The target is a DUF6922 domain-containing protein from Nitrospirota, with this sequence: MSIIFKNQGAKRYAYLSALEGNAIRQRYIGNAEDPAVKKLLRLRDDSASVPDRLAYLFWDTSVRNIHIKKHARSIITRILELGDMDAVQWMQTVYPGTKIIEVLLTARNISDKCRNFWKIWYEVDNDA

Its site is a mostly helical surface, and the starting design is a 63-residue minibinder: SAAALLRAFIEYGRDLERLEYFVREVFSREPEEVRELLEAFIDFFGDKYPDKREIFKKILEEN

Modelled complex:
């Protein structure tokens, strides 16, 4: 089920769109300026998932079930330990460096080798 | 600094010749910092990126 917009003049209208059998069914839910529509878009964005190309890092669940903000520590930890450079690049576009460093320094489930490398790479001082 | 140049490596690692040139340039100016970064990369990422590993080993051996 997805939210789509249709333009009519200068106004945009939001619909819930779903494929049912071989037909697309669309239900009008409001114009784009409607506070209820804006609230639904925020709830959908808060539940946004990890890109499918990174699914190999999250073998224990569907990436569509992973909430980028709610599960940030788990996502960052797994990318730091197991990610390739494409995964790291995506992580850096989504999370601020302060969050990445916070997780790096406080996560209990990353290897010493991983923590050492990323401390050097991000120029993080040791616990002095 | 050296760290900033090697961070660009994550974004531009498909051109090994350009990467080698940039690493050599920064190494000449900041040898201790770049040595540490290269050694850490080889230890952590070396098996995942063997071509880069061998280039970095070559650079380290020259110094």

The site combines the target's hydrophobic M85, F117, W118, I120 and W121 with charged residues such as D86, K113 and E123. All structures and outcomes here are computed, with each effect inferred by comparing predicted interfaces, and none is measured.

## Candidate 1: A3G and I10L

Both mutations are in binder helix 1, where A3 grazes target E123 and I10 brushes target M85, Q89 and Q92. Predicted binding is essentially unchanged, so the starting design remains the running best. G3 stays marginal, and L10 rests against target W121 without a net gain for the pair.

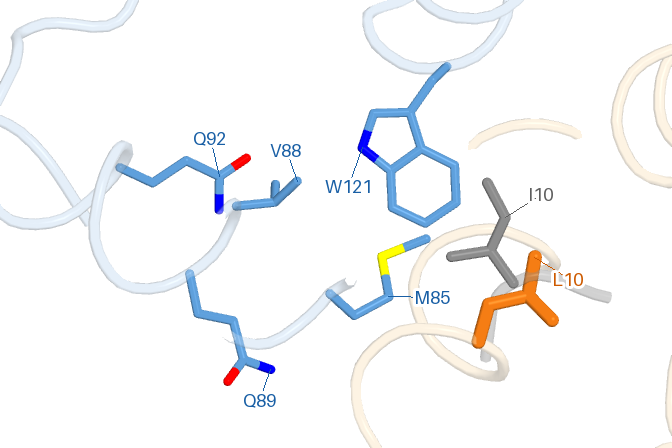
I10L near target M85, Q89, Q92 and W121, with the old side chain gray, the new one orange and target residues blue. In every panel, a dashed line is a polar contact in that particular model; the text follows the consensus of the predictions, so the two can differ.

## Candidate 2: R7V and F44V

R7 in helix 1 lies against target W121 and hydrogen-bonds to its backbone, while F44 in helix 3 covers target K113, C114 and F117. The calculation disfavors the pair, which is dropped. No reliable pose emerges. Valine is probably too short for either role, but the two effects cannot be separated.

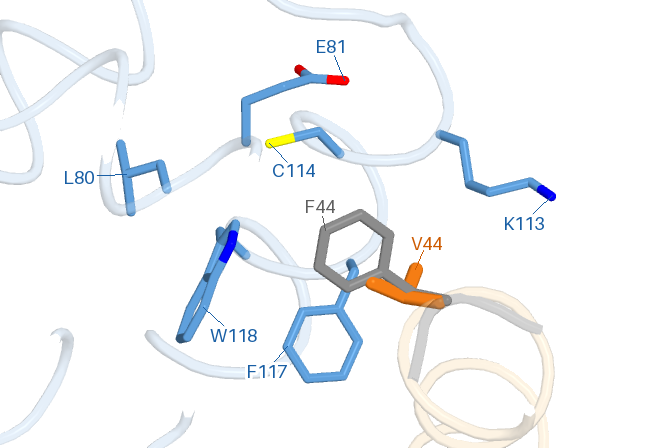
F44V laid onto the earlier pose, near target K113, C114 and F117.

## Candidate 3: F22A and F45Y

F22 in helix 2 makes no stable target contact, whereas F45 in helix 3 sits against target F117 and W118. This candidate comes out ahead in the prediction, and both mutations carry forward. Y45 keeps the aromatic contacts, adds target M85 and hydrogen-bonds to the backbone of target G83. Adding a hydroxyl while keeping the ring plausibly explains the gain, though F22A may contribute.

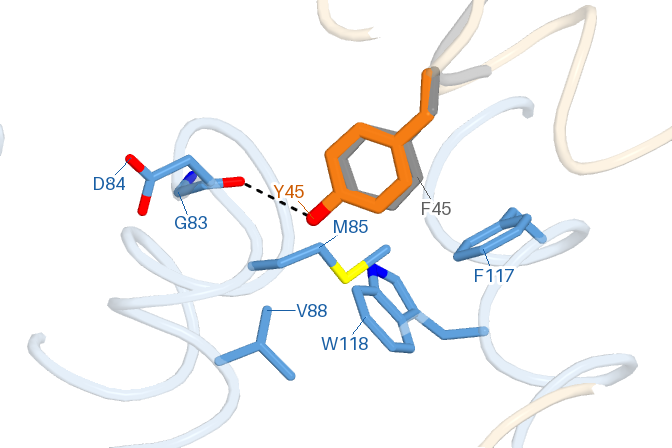
F45Y among target G83, M85, F117 and W118.

## Candidate 4: F41R and F44L

In helix 3 of the running best, F41 touches target M85 and F117, and F44 spans target E81, K113, C114, F117 and W118. The predicted effect is strongly negative, and neither mutation is kept. The model cannot place the binder with confidence. Arginine probably brings a charge into a hydrophobic patch just as leucine reduces the neighboring packing.

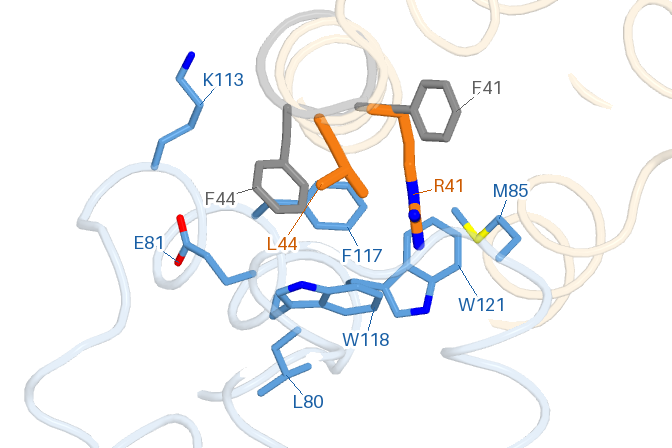
F41R and F44L laid onto the earlier pose, near target M85, K113, F117 and W118.

## Candidate 5: A40Q

The methyl group of A40, in helix 3, rests on target F117. With glutamine the design is much less likely to bind, by the model, so alanine stays. Q40 reaches target F117 and I120, but binder E36 loses target I120 and binder F44 loses target W118. The larger side chain seems to shift the helix, and gains elsewhere, including a salt bridge from binder R14 to target D86, do not compensate.

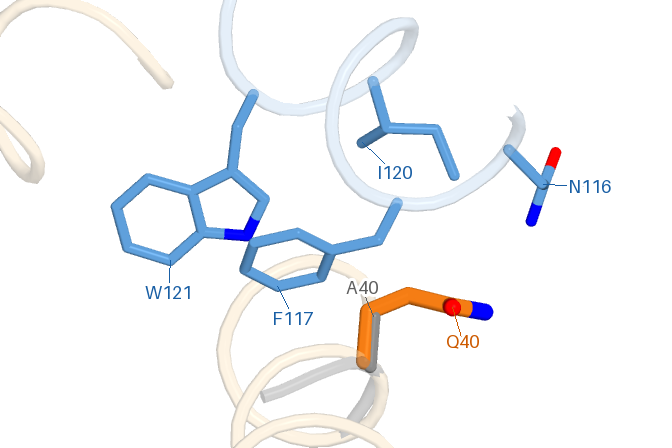
A40Q near target F117 and I120, with the old binder laid onto the new pose.

## Candidate 6: L37I

L37 in helix 3 contacts target I120 and W121. The prediction is about level, and leucine is retained. I37 touches only W121, while binder E11 gains hydrogen bonds to target Q89 and W121, and binder F41 also reaches that tryptophan. These gains may offset the lost packing.

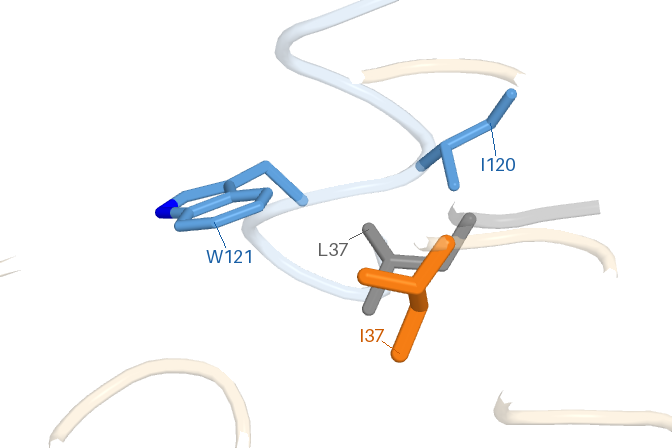
L37I beside target I120 and W121.

## Candidate 7: E11D and D43F

E11 in helix 1 hydrogen-bonds to target Q92 and touches target W121, while D43 in helix 3 lies against target K113. Predicted binding is sharply reduced, and the pair is discarded. There is no dependable pose to inspect. Aspartate may be too short to reach Q92, and phenylalanine removes a negative charge beside the target lysine.

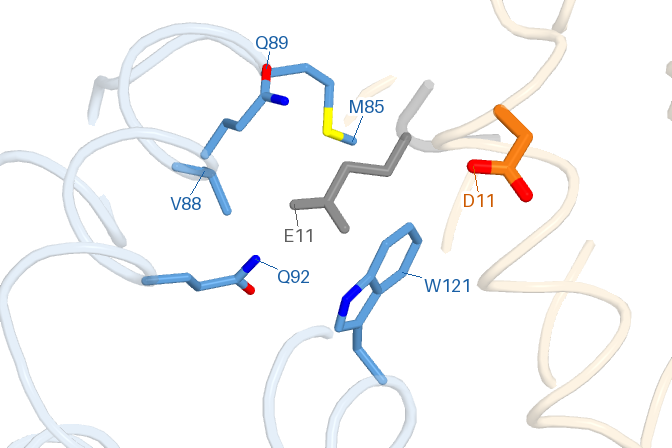
E11D laid onto the earlier pose, near target Q89, Q92 and W121.

## Candidate 8: F44L

This mutation isolates half of candidate 4, replacing the ring that touches target E81, K113, C114, F117 and W118. It comes out behind in the prediction, so F44 stays. L44 keeps target K113, C114 and F117 but loses E81 and W118, suggesting that this broad patch suits a large, flat side chain. The setback is smaller than in candidate 4, which implies that F41R adds its own penalty there.

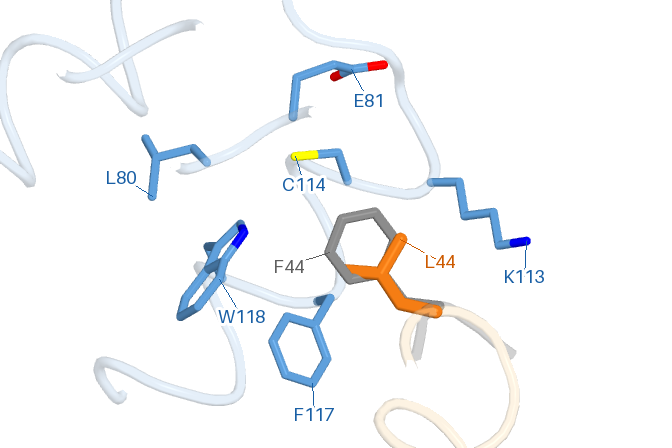
F44L among target E81, K113, C114, F117 and W118.

## Candidate 9: D43F and K48I

In helix 3, D43 contacts target K113, and K48 hydrogen-bonds to the backbone of target L82. The pair is heavily disfavored by the calculation and is not kept. The binder's placement becomes uncertain. An isoleucine side chain cannot donate lysine's hydrogen bond, and D43F is suspect because it also appears in candidate 7, though neither candidate isolates it.

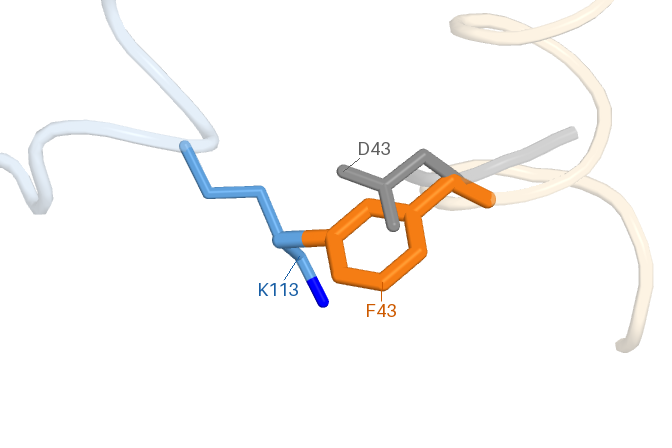
D43F beside target K113.

## Candidate 10: Y45E

Y45 in helix 3 nestles against target M85, F117 and W118 and hydrogen-bonds to the target's G83 backbone. Glutamate has a large negative predicted effect, so tyrosine remains. No trustworthy pose is found, probably because the mutation removes the ring and puts a carboxylate in hydrophobic surroundings, where shedding water is costly.

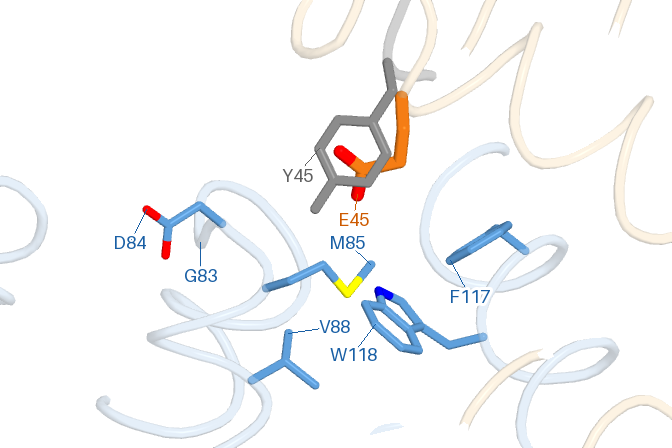
Y45E among target G83, M85, F117 and W118.

## Candidate 11: L6K and G13P

In the running best, neither L6 in helix 1 nor G13 in the following loop touches the target consistently. Predicted binding is improved, and both mutations carry forward. K6 lies along target W121, hydrogen-bonds to its backbone and forms a salt bridge with target E123, roles that suit lysine's hydrocarbon stem and charged tip. Binder I10 also gains target Q89. P13 makes no stable contact but may stiffen the loop, so the credit cannot be divided.

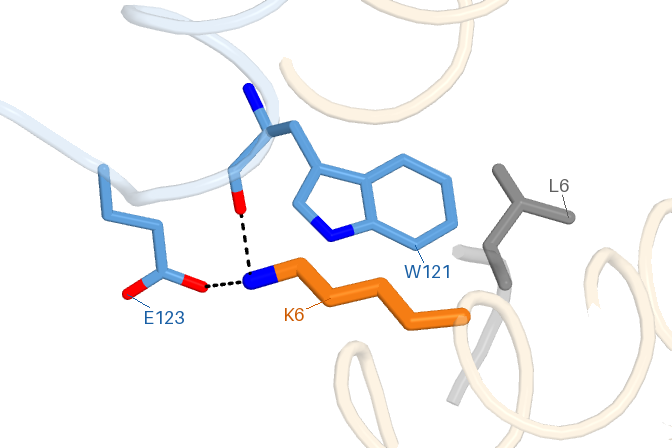
L6K near target W121 and E123, with the old binder laid onto the new pose.

## Candidate 12: I10V and E32A

I10 in helix 1 now contacts target Q89 and W121, while E32 in helix 3 has no regular target partner. The calculation shows no clear preference, and the running best stands. V10 only grazes Q89, and binder K48 loses target D84. The contacts do not explain why these losses are tolerated.

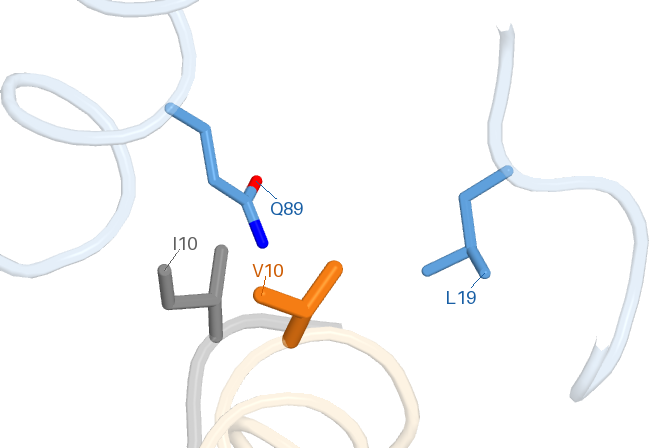
I10V near target L19 and Q89, with the old binder laid onto the new pose.

## Candidate 13: I10M and A40E

I10 meets target Q89 and W121 from helix 1, and A40 meets target F117 from helix 3. The pair falls far behind in the prediction and is dropped. M10 contacts target M85, V88 and W121, E40 reaches target F117 and I120, and binder K48 loses its hydrogen bond to target G83. The resemblance to A40Q suggests crowding at position 40, although methionine may share the blame.

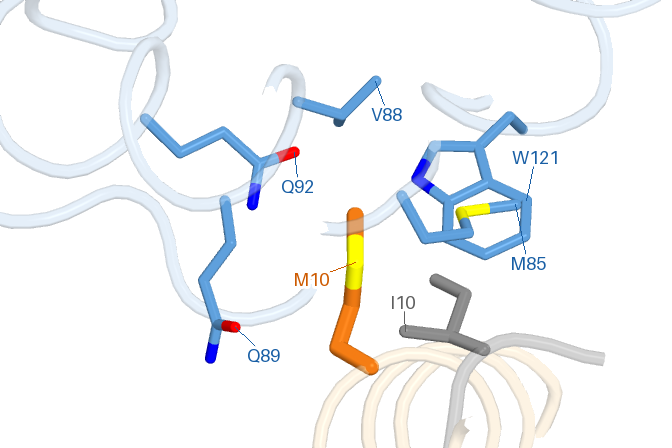
I10M among target M85, V88, Q89 and W121.

## Candidate 14: V26A

V26 sits in helix 2 without any persistent target contact. Alanine is favored by the calculation and joins the running best. A26 also stays off the interface, so the effect is presumably indirect, perhaps through how the binder's helices settle together. Binder P13 gains target M85, but binder E33 nears the like-charged target E123, and binder K48 and Y49 lose contacts with target D84 and the M85 backbone, respectively. These shifts do not explain the gain.

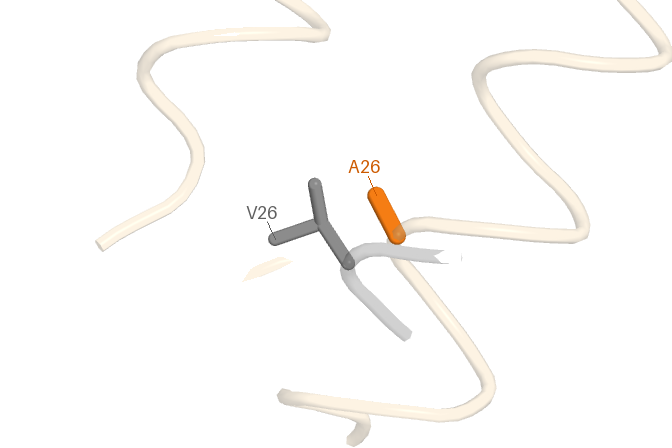
V26A, with no target residue close enough to be drawn.

## Candidate 15: E36R

E36 in helix 3 leans on target I120. Reversing its charge leaves predicted binding about the same, and glutamate stays. R36 only skims I120, suggesting that neither this contact nor the charge is decisive.

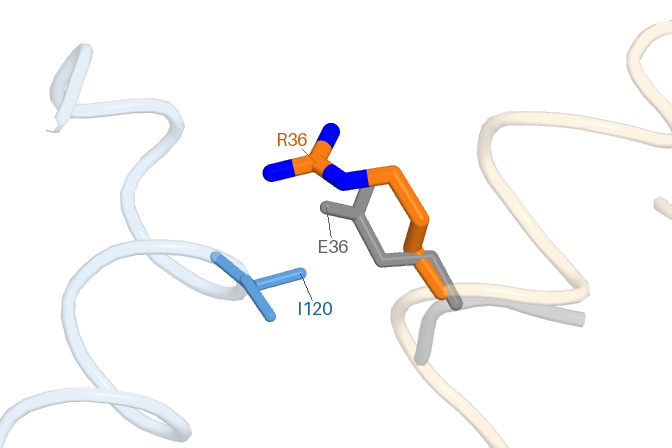
E36R beside target I120.

## Candidate 16: E36L and L37Y

These helix 3 neighbors both touch target I120, and L37 also meets target W121. By the model, the variant is far less likely to bind, and it is set aside. Both new residues keep those partners, but despite gains elsewhere, binder I10, P13 and K48 lose target W121, M85 and G83, respectively. Since position 36 tolerates arginine and position 37 isoleucine, the bulky tyrosine may be displacing the binder, though it is not tested alone.

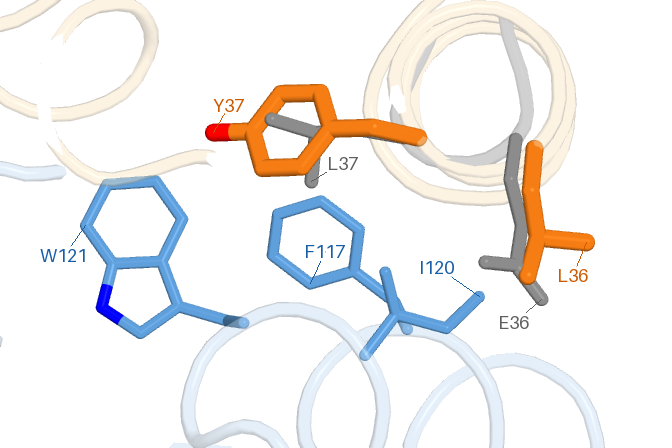
E36L and L37Y near target F117, I120 and W121.

## Candidate 17: I10V

I10, against target Q89 and W121, is now shortened on its own. The predicted effect is negative, so isoleucine stays. V10 keeps both partners, perhaps less snugly. Candidate 12 is neutral with the same mutation but also carries E32A and lacks V26A, so the cost appears to depend on context.

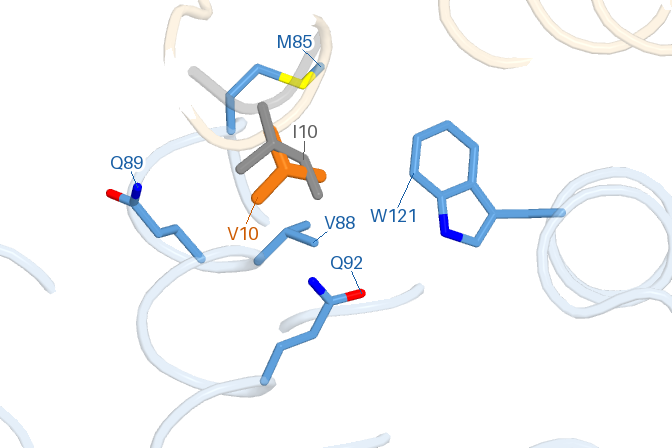
I10V among target M85, Q89 and W121.

## Candidate 18: E36Q and Y49A

E36 touches target I120, while Y49, in the loop after helix 3, lightly brushes target G83, D84 and M85. Predicted binding is greatly reduced, and neither mutation is kept. Q36 retains I120, A49 makes no stable contact, and binder K48 trades its hydrogen bonds to the target backbone at L82 and G83 for one at E81. Y49 may help seat this end of the binder, although E36Q could also matter.

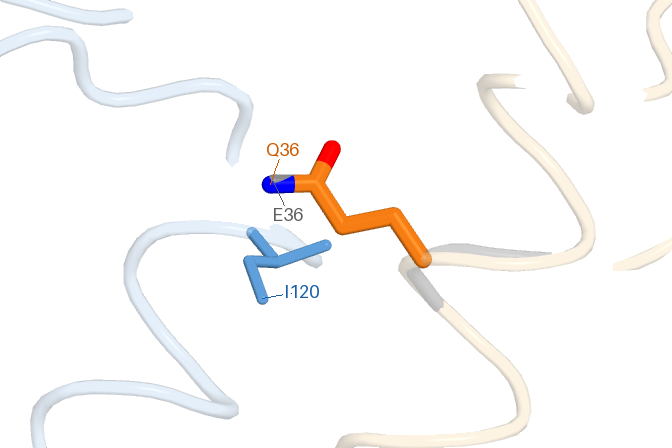
E36Q beside target I120, with the old binder laid onto the new pose.

## What the predictions favor

The overall best is candidate 14, which carries L6K, G13P, F22A, V26A and F45Y and comes out far ahead of the start, with a confidently predicted interface: SAAALKRAFIEYPRDLERLEYAVREAFSREPEEVRELLEAFIDFYGDKYPDKREIFKKILEEN

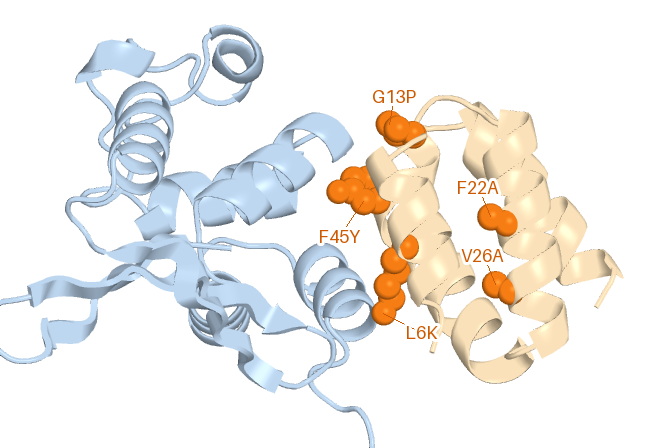
The final complex, with the target pale blue, the binder pale orange and side chains that differ from the start as orange spheres.

The predictions favor a hydrophobic face on binder helix 3, with aromatic F41, F44 and Y45 around target F117, a small alanine at 40, and leucine or isoleucine at 37 against target W121. Y45 keeps its packing in the final model but not its hydrogen bond to target G83.

Around this core, the favored design pairs binder K6 with target W121 and E123, binder R14 with target D86, binder D43 with target K113, and binder K48 with the target backbone at L82 and G83. Binder F9 and I10 add hydrophobic cover for target W121. Alanine is preferred at binder position 26 despite making no contact, and Y49 seems worth keeping.

The calculations argue against charges in the aromatic core, smaller side chains at 44 and longer polar ones at 40. On the weaker evidence of paired mutations, they also discourage a bulky ring at 37 and hydrophobic replacements for binder D43 and K48.